# A nanobody against a grass expansin

A tryptophan on one of the target's strands is the landmark of this site, with a phenylalanine and a tyrosine nearby and glycine-rich loops alongside. The target is an expansin, a plant cell-wall-loosening protein, from the PACMAD clade of grasses. All structures here were computed, and every verdict on binding is a prediction drawn from a modelled interface.

Target sequence: MSSASADVVATSAPPPPSSAPAPPIGWLRAHATFYGGADASGTMGGACGYGNLYAQGYGSRTAALSTVLFNDGASCGQCYKIACDRKLEPTWCKPGVTVTVTATNFCPPNLELPDGGWCNSQRPHFDMAQPSWEKIGIASRGIIPVIYQRVPCVRRGGVRFMINGHDYFNLVLVTNVGGAGSIKSMDVKSSDSADWMPMARNWGANFHSMAYLSGKMLSFRVTITDGQTLVFTNVVPAGWTFGMTFASNLQFKSSP

Starting nanobody: QVQLQESGGGLVQAGGSLRLSCAASGTTSRIFAWGWYRQAPGKERELVAGISRGGDTNYADSVKGRFTISRDNAKNTVYLQMNSLKPEDTAVYYCAVLTLEDIGEKRFDTYWGQGTQVTVSS

Folding the sequences together gives this model.
Amino acid sequence: MSSASADVVATSAPPPPSSAPAPPIGWLRAHATFYGGADASGTMGGACGYGNLYAQGYGSRTAALSTVLFNDGASCGQCYKIACDRKLEPTWCKPGVTVTVTATNFCPPNLELPDGGWCNSQRPHFDMAQPSWEKIGIASRGIIPVIYQRVPCVRRGGVRFMINGHDYFNLVLVTNVGGAGSIKSMDVKSSDSADWMPMARNWGANFHSMAYLSGKMLSFRVTITDGQTLVFTNVVPAGWTFGMTFASNLQFKSSP
Amino acid sequence: QVQLQESGGGLVQAGGSLRLSCAASGTTSRIFAWGWYRQAPGKERELVAGISRGGDTNYADSVKGRFTISRDNAKNTVYLQMNSLKPEDTAVYYCAVLTLEDIGEKRFDTYWGQGTQVTVSS
């Protein structure tokens, strides 16, 4: 599992909470660093399990989340609008710009630091793909205060399912999810049964089933974290093999 | 590399019980699922029971209600409790694990134990 780090400013402690003006209504405070290089090539293989973010259509508008935001992977796929907080950082913030990012990775505490660093277990923090961070901050700084809000994800095309595993173990990665962006629950049904079988979150956006599913036509029932549910009937054709990806023609609405 | 050591097989009377153990060593952090398979003479190997990292289980129809798979995470050991044994359960029982060898490509490989004989006499 690949995780981002706050290595740009790993030796400095975050500032203590301040008496700065409250953020606008609906926005929350955090800090942002960047990783992955100028072309974001180092952001691949993150803890959400998406692998190559360009191949999956997520591009470079992505971020690794600190512990309190990541929720053990339940936040994978959800979208955040982020702005640099000019009231706290008048010099290193670009004015009037926001960026929307998808949560794709985990930013772990740095155990080499006494307090765990920017991504310690208590701080809300975004370690953004560098091109996305640079839309709102000036790169020589390395760390900026931000305000953020969770927003619906906008996706082109339908939800996609990639099936991995071996033998009796089926690991399904759900990508290109609109609406809340993150998955609450998932069920699978094979063509030879009328019964939905619940799947378990394995990690990130990967859900597994221990049922024997190889080669059978499959349907999925997916509920996202805003409560919307869609049924993807027979989205996986008979004769599938591990490693294949199947695109649906269905997508979640921006709100329930 | 994962190494597996099965134990607990033997001879038992019909209606009796046995508990198989499979201890894993090596790079066990990459194990995503454990399985018990069995192979009787002249027959194809079949999955008996499987358990995921998260504790989800699956059982062959022929053993449901009689066999229970479980894990002890601290010992990296999986167990198969076999109750109400029948002569048809006679086989070599193999422990197998699924490992995730490449997280980006999600490639899984299987490692097998050496097998342990279970013989159920009538």

Residues are numbered sequentially along each chain, without an antibody numbering scheme. At the outset, the nanobody's F32, L100 and I103 lay against that tryptophan, W203. Its A33, L98 and F108 met the target's F169, while CDR2 reached the target's H208 and M210. Each mutant was built on the current lead and compared with it.

## Around F169 and the G49–G51 loop

With A33L+N58K, the target was predicted to be held far more weakly, and the starting design stayed. In CDR1, A33 had touched the target's Y168 and F169, and in CDR2, N58 had hydrogen-bonded to the backbone of M210. The mutant could not be placed reliably. Lysine may have been a poor substitute for that short amide, but neither replacement was tested alone.

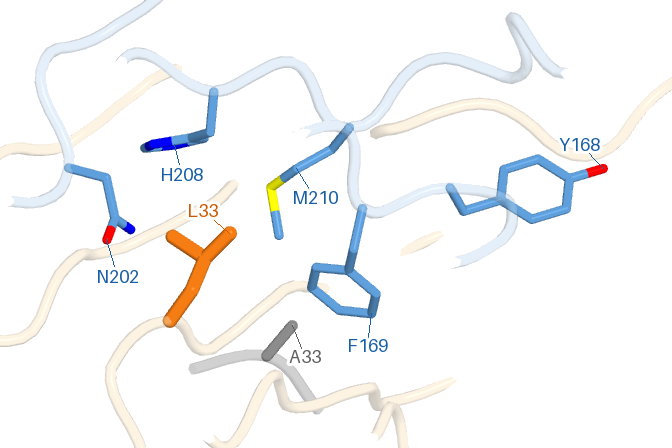
A33L near the target's Y168, F169 and M210, with the old side chain gray, the new one orange and target residues blue. Dashes in these pictures mark polar contacts in a single prediction; the text goes by what most predictions agree on, which may be fewer bonds.

In the K106L variant, the modelled interaction was greatly strengthened, making it the current lead. The CDR3 lysine had hydrogen-bonded to the backbone of the target's G49 and leaned on N164 and W203. Leucine settled against Y50, G51 and M162. This patch of ring, methionine and exposed backbone probably suited a compact hydrocarbon better than a charge that is costly to strip of water.

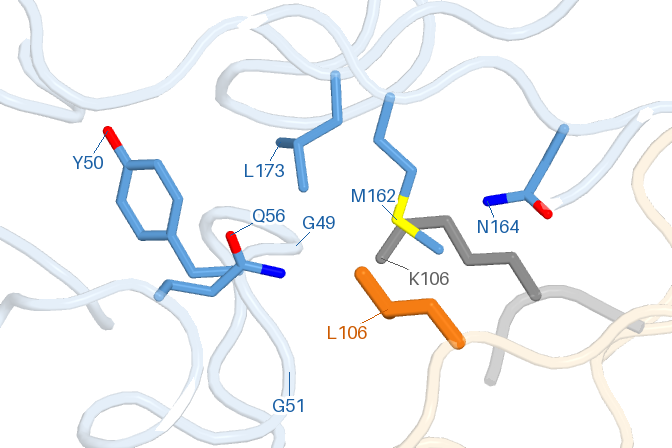
K106L beside the target's G49, Y50, G51, M162 and N164.

Introduced alone, A33F gave an improved predicted affinity and was carried forward. Alanine had by then touched only the target's F169, whereas phenylalanine also reached M210. Bridging an aromatic ring and a methionine apparently outweighed the loss of hydrogen bonds from the binder's W34 to Y168 and Y37 to D167. Position 33 could evidently take bulk, which cast some suspicion on N58K in the earlier pair.

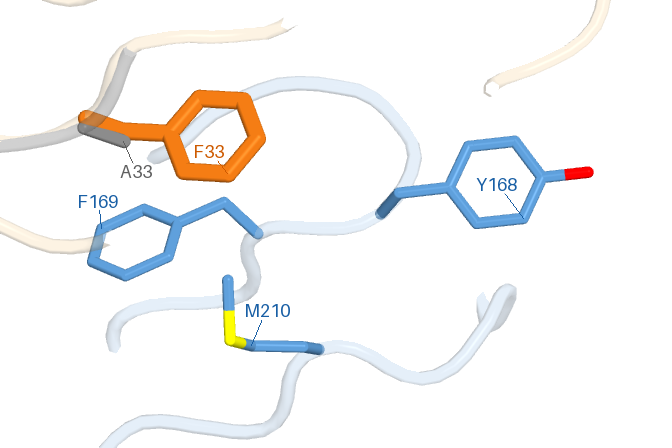
A33F with the target's Y168, F169 and M210.

The model suggested that L106M left affinity lower than before, so leucine stayed. Methionine kept leucine's contacts, now Y50, G51, M162 and W203, while adding G49 and a backbone hydrogen bond to N164. Elsewhere, the binder's F32 lost touch with the target's L171. The contacts alone did not explain the decline, although a flexible methionine may cost more to hold still than a branched leucine.

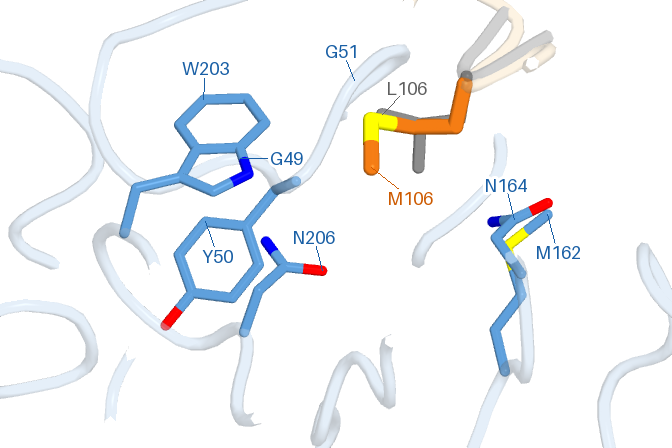
L106M among the target's G49, Y50, G51, M162, N164 and W203.

## CDR1 and the W203 side

With F32P, the target was expected to be held about equally tightly, and the replacement was not kept. Phenylalanine had spanned the target's F169, L171, N202 and W203. Proline retained F169 and L171, gave up W203 and made a backbone hydrogen bond with N202. New hydrogen bonds from the binder's R53 to N202 and L106 to N164 may have compensated for the missing aromatic ring.

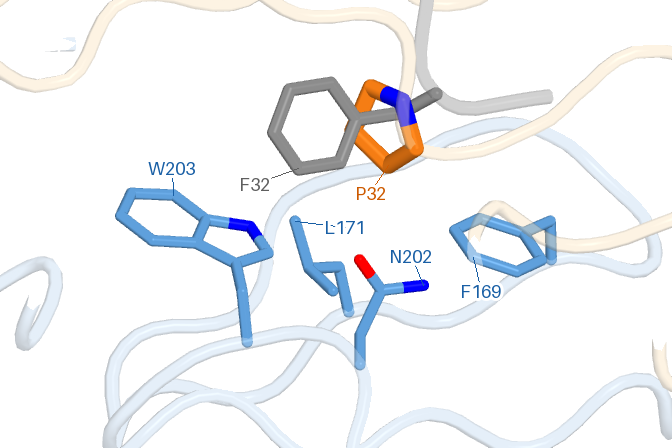
F32P facing the target's F169, L171, N202 and W203.

In the S29Y variant, the predicted interaction was preserved, and the current lead stood. Neither serine nor tyrosine at this CDR1 position touched the target consistently, so the added ring had little to offer. The binder's F32 again slipped off L171, this time without evident cost.

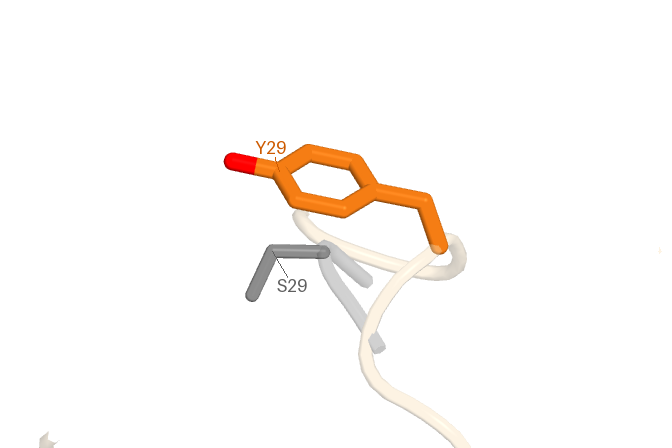
S29Y, with the old binder laid onto the new pose and no target residue close enough to draw.

## CDR2 and CDR3 across the site

Introduced into CDR2, S52Y severely compromised the computed affinity and was dropped. Serine had only brushed the target's F169, H208 and M210, and the tyrosine mutant found no dependable binding position. Light contact need not mean spare room, and the large ring probably crowded this junction.

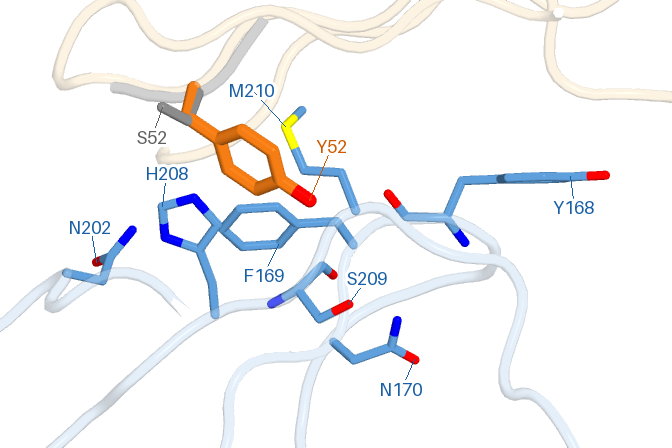
S52Y laid onto the earlier design's pose, near the target's F169, H208 and M210.

The model suggested that L98K left affinity far lower than before, and leucine was retained. This CDR3 residue had rested on the target's G165 and F169, while lysine yielded no convincing complex. Burying a charge against that nonpolar surface was the likely penalty, despite the nearby D167.

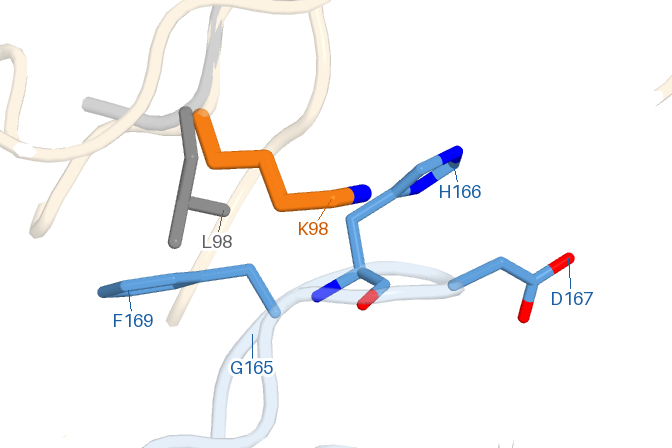
L98K laid onto the earlier design's pose, beside the target's G165, H166, D167 and F169.

With G104L, the target was predicted to be held far more weakly, so the current lead was unchanged. This CDR3 glycine had shared a main-chain hydrogen bond with the target's N52. The leucine mutant's placement was too uncertain to read contacts from. Leucine's particular length and shape may have fitted badly where the two backbones approached.

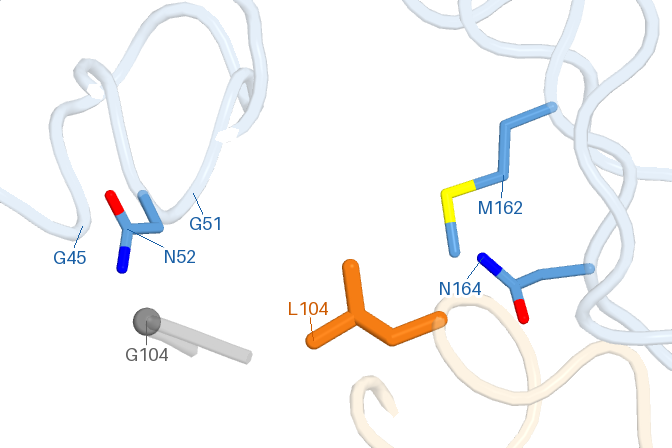
G104L laid onto the earlier design's pose, near the target's G45, G51 and N52.

In the I103L variant, the modelled interaction was essentially preserved, and isoleucine stayed. Both isomers lay against the target's G45 and W203. Covering the tryptophan with hydrocarbon seemed to matter more than where the side chain branched.

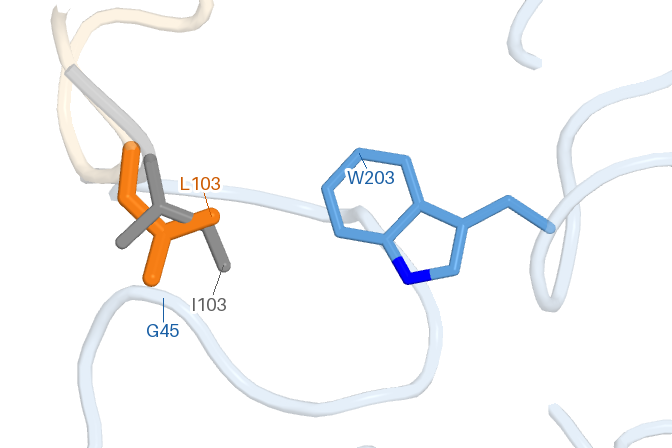
I103L beside the target's G45 and W203.

Introduced into CDR2, G50D gave a greatly reduced predicted affinity and was set aside. Glycine had just grazed the target's M210, and the aspartate mutant had no trustworthy binding arrangement. A carboxylate here would probably have been both cramped and poorly solvated beside Y168 and M210.

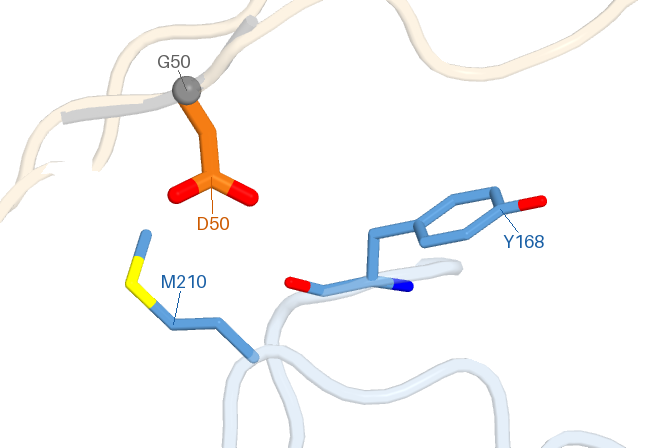
G50D laid onto the earlier design's pose, with the target's Y168 and M210.

The model suggested that T57F left affinity about where it was, and it was not adopted. Threonine and phenylalanine alike only skimmed the target's M210. This CDR2 position appeared to tolerate a ring without putting it to use.

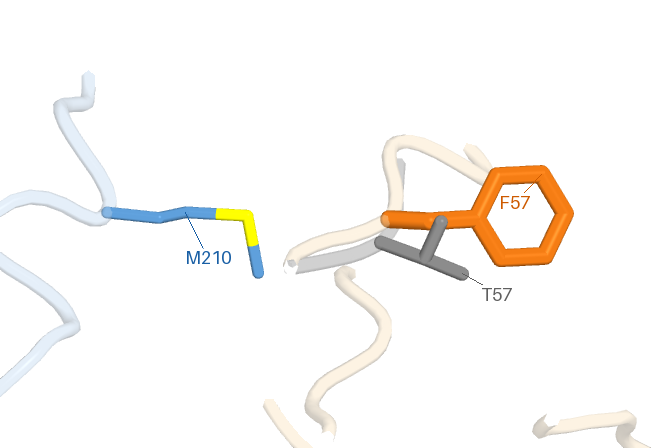
T57F near the target's M210.

With R53N+G104V, the target was predicted to be held more tightly, and the pair entered the current lead. In CDR2, arginine had made no lasting contact, whereas asparagine hydrogen-bonded to the target's N202. In CDR3, valine kept the main-chain bond to N52 and added packing against M44 and N52. Its shorter side chain may have fitted where leucine had not, so glycine was not essential, at least alongside N53. Since the replacements came together, neither could be given the credit.

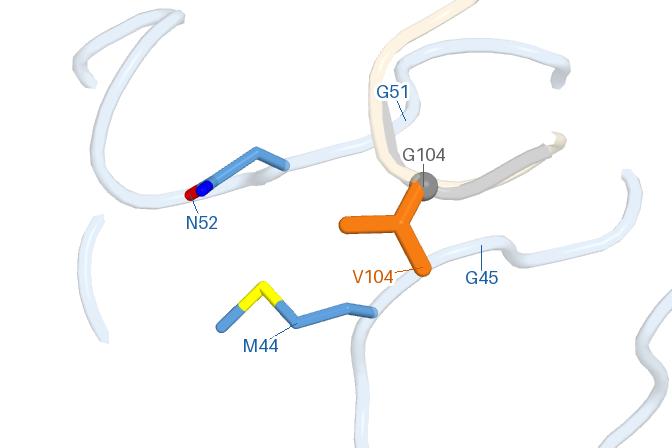
G104V beside the target's M44, G45, G51 and N52.

In the L98F+T110F variant, the computed interaction was preserved, and neither CDR3 replacement was kept. F98 retained the target's G165 and F169 and added N164, consistent with a preference for nonpolar side chains there. F110 still lay against H166 but lost threonine's hydrogen bond to it. Small gains and losses may have cancelled, though the pair could not establish that.

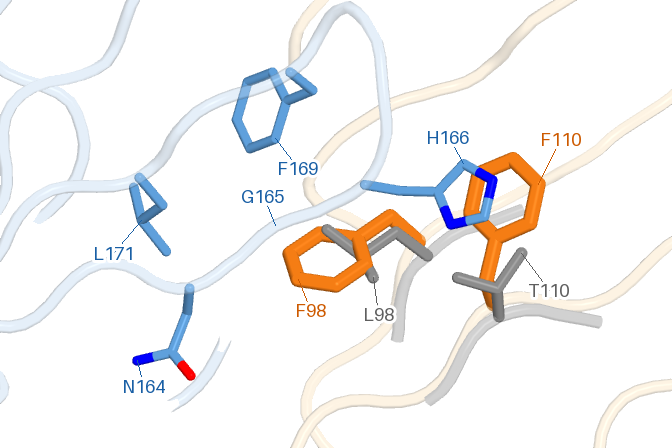
L98F+T110F with the target's N164, G165, H166, F169 and L171.

## The interface as a whole

The best design carried A33F+R53N+G104V+K106L. It was predicted to bind far better than the starting nanobody, with a confidently modelled interface.

Final nanobody: QVQLQESGGGLVQAGGSLRLSCAASGTTSRIFFWGWYRQAPGKERELVAGISNGGDTNYADSVKGRFTISRDNAKNTVYLQMNSLKPEDTAVYYCAVLTLEDIVELRFDTYWGQGTQVTVSS

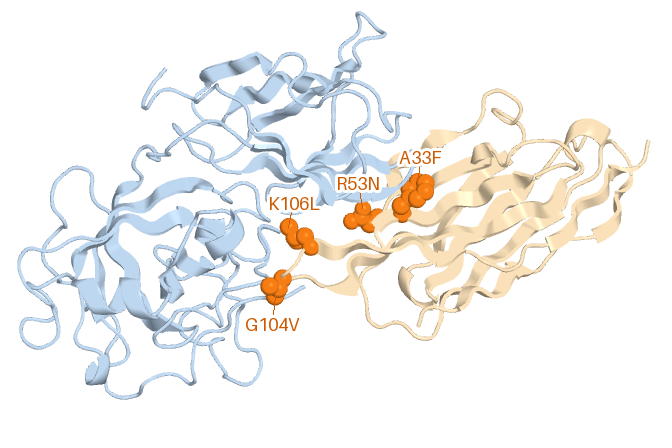
The final complex, with the target pale blue, the binder pale orange and side chains differing from the start as orange spheres.

The predictions favored nonpolar cover for the target's exposed rings and methionines. The clearest gains came from a compact leucine at binder position 106, against G51 and M162, and a phenylalanine at 33, bridging F169 and M210. The binder's L98 also covered F169, F108 met L171, and F32, L100 and I103 lay on W203, with some latitude at 32 and 103.

Around that core, the models favored keeping neutral or short polar partners: binder N58 for the M210 backbone, D56 for H208 and Y37 for the D167 backbone. N53 facing N202 and V104 facing M44 and N52 were supported as a pair.

The predictions argued against charge at binder positions 50, 98 and 106, a large ring at 52, leucine at 104 and methionine at 106. Aromatic side chains at the peripheral positions 29 and 57 brought no predicted benefit, so added bulk appeared to pay only where it had both room and a target surface to cover.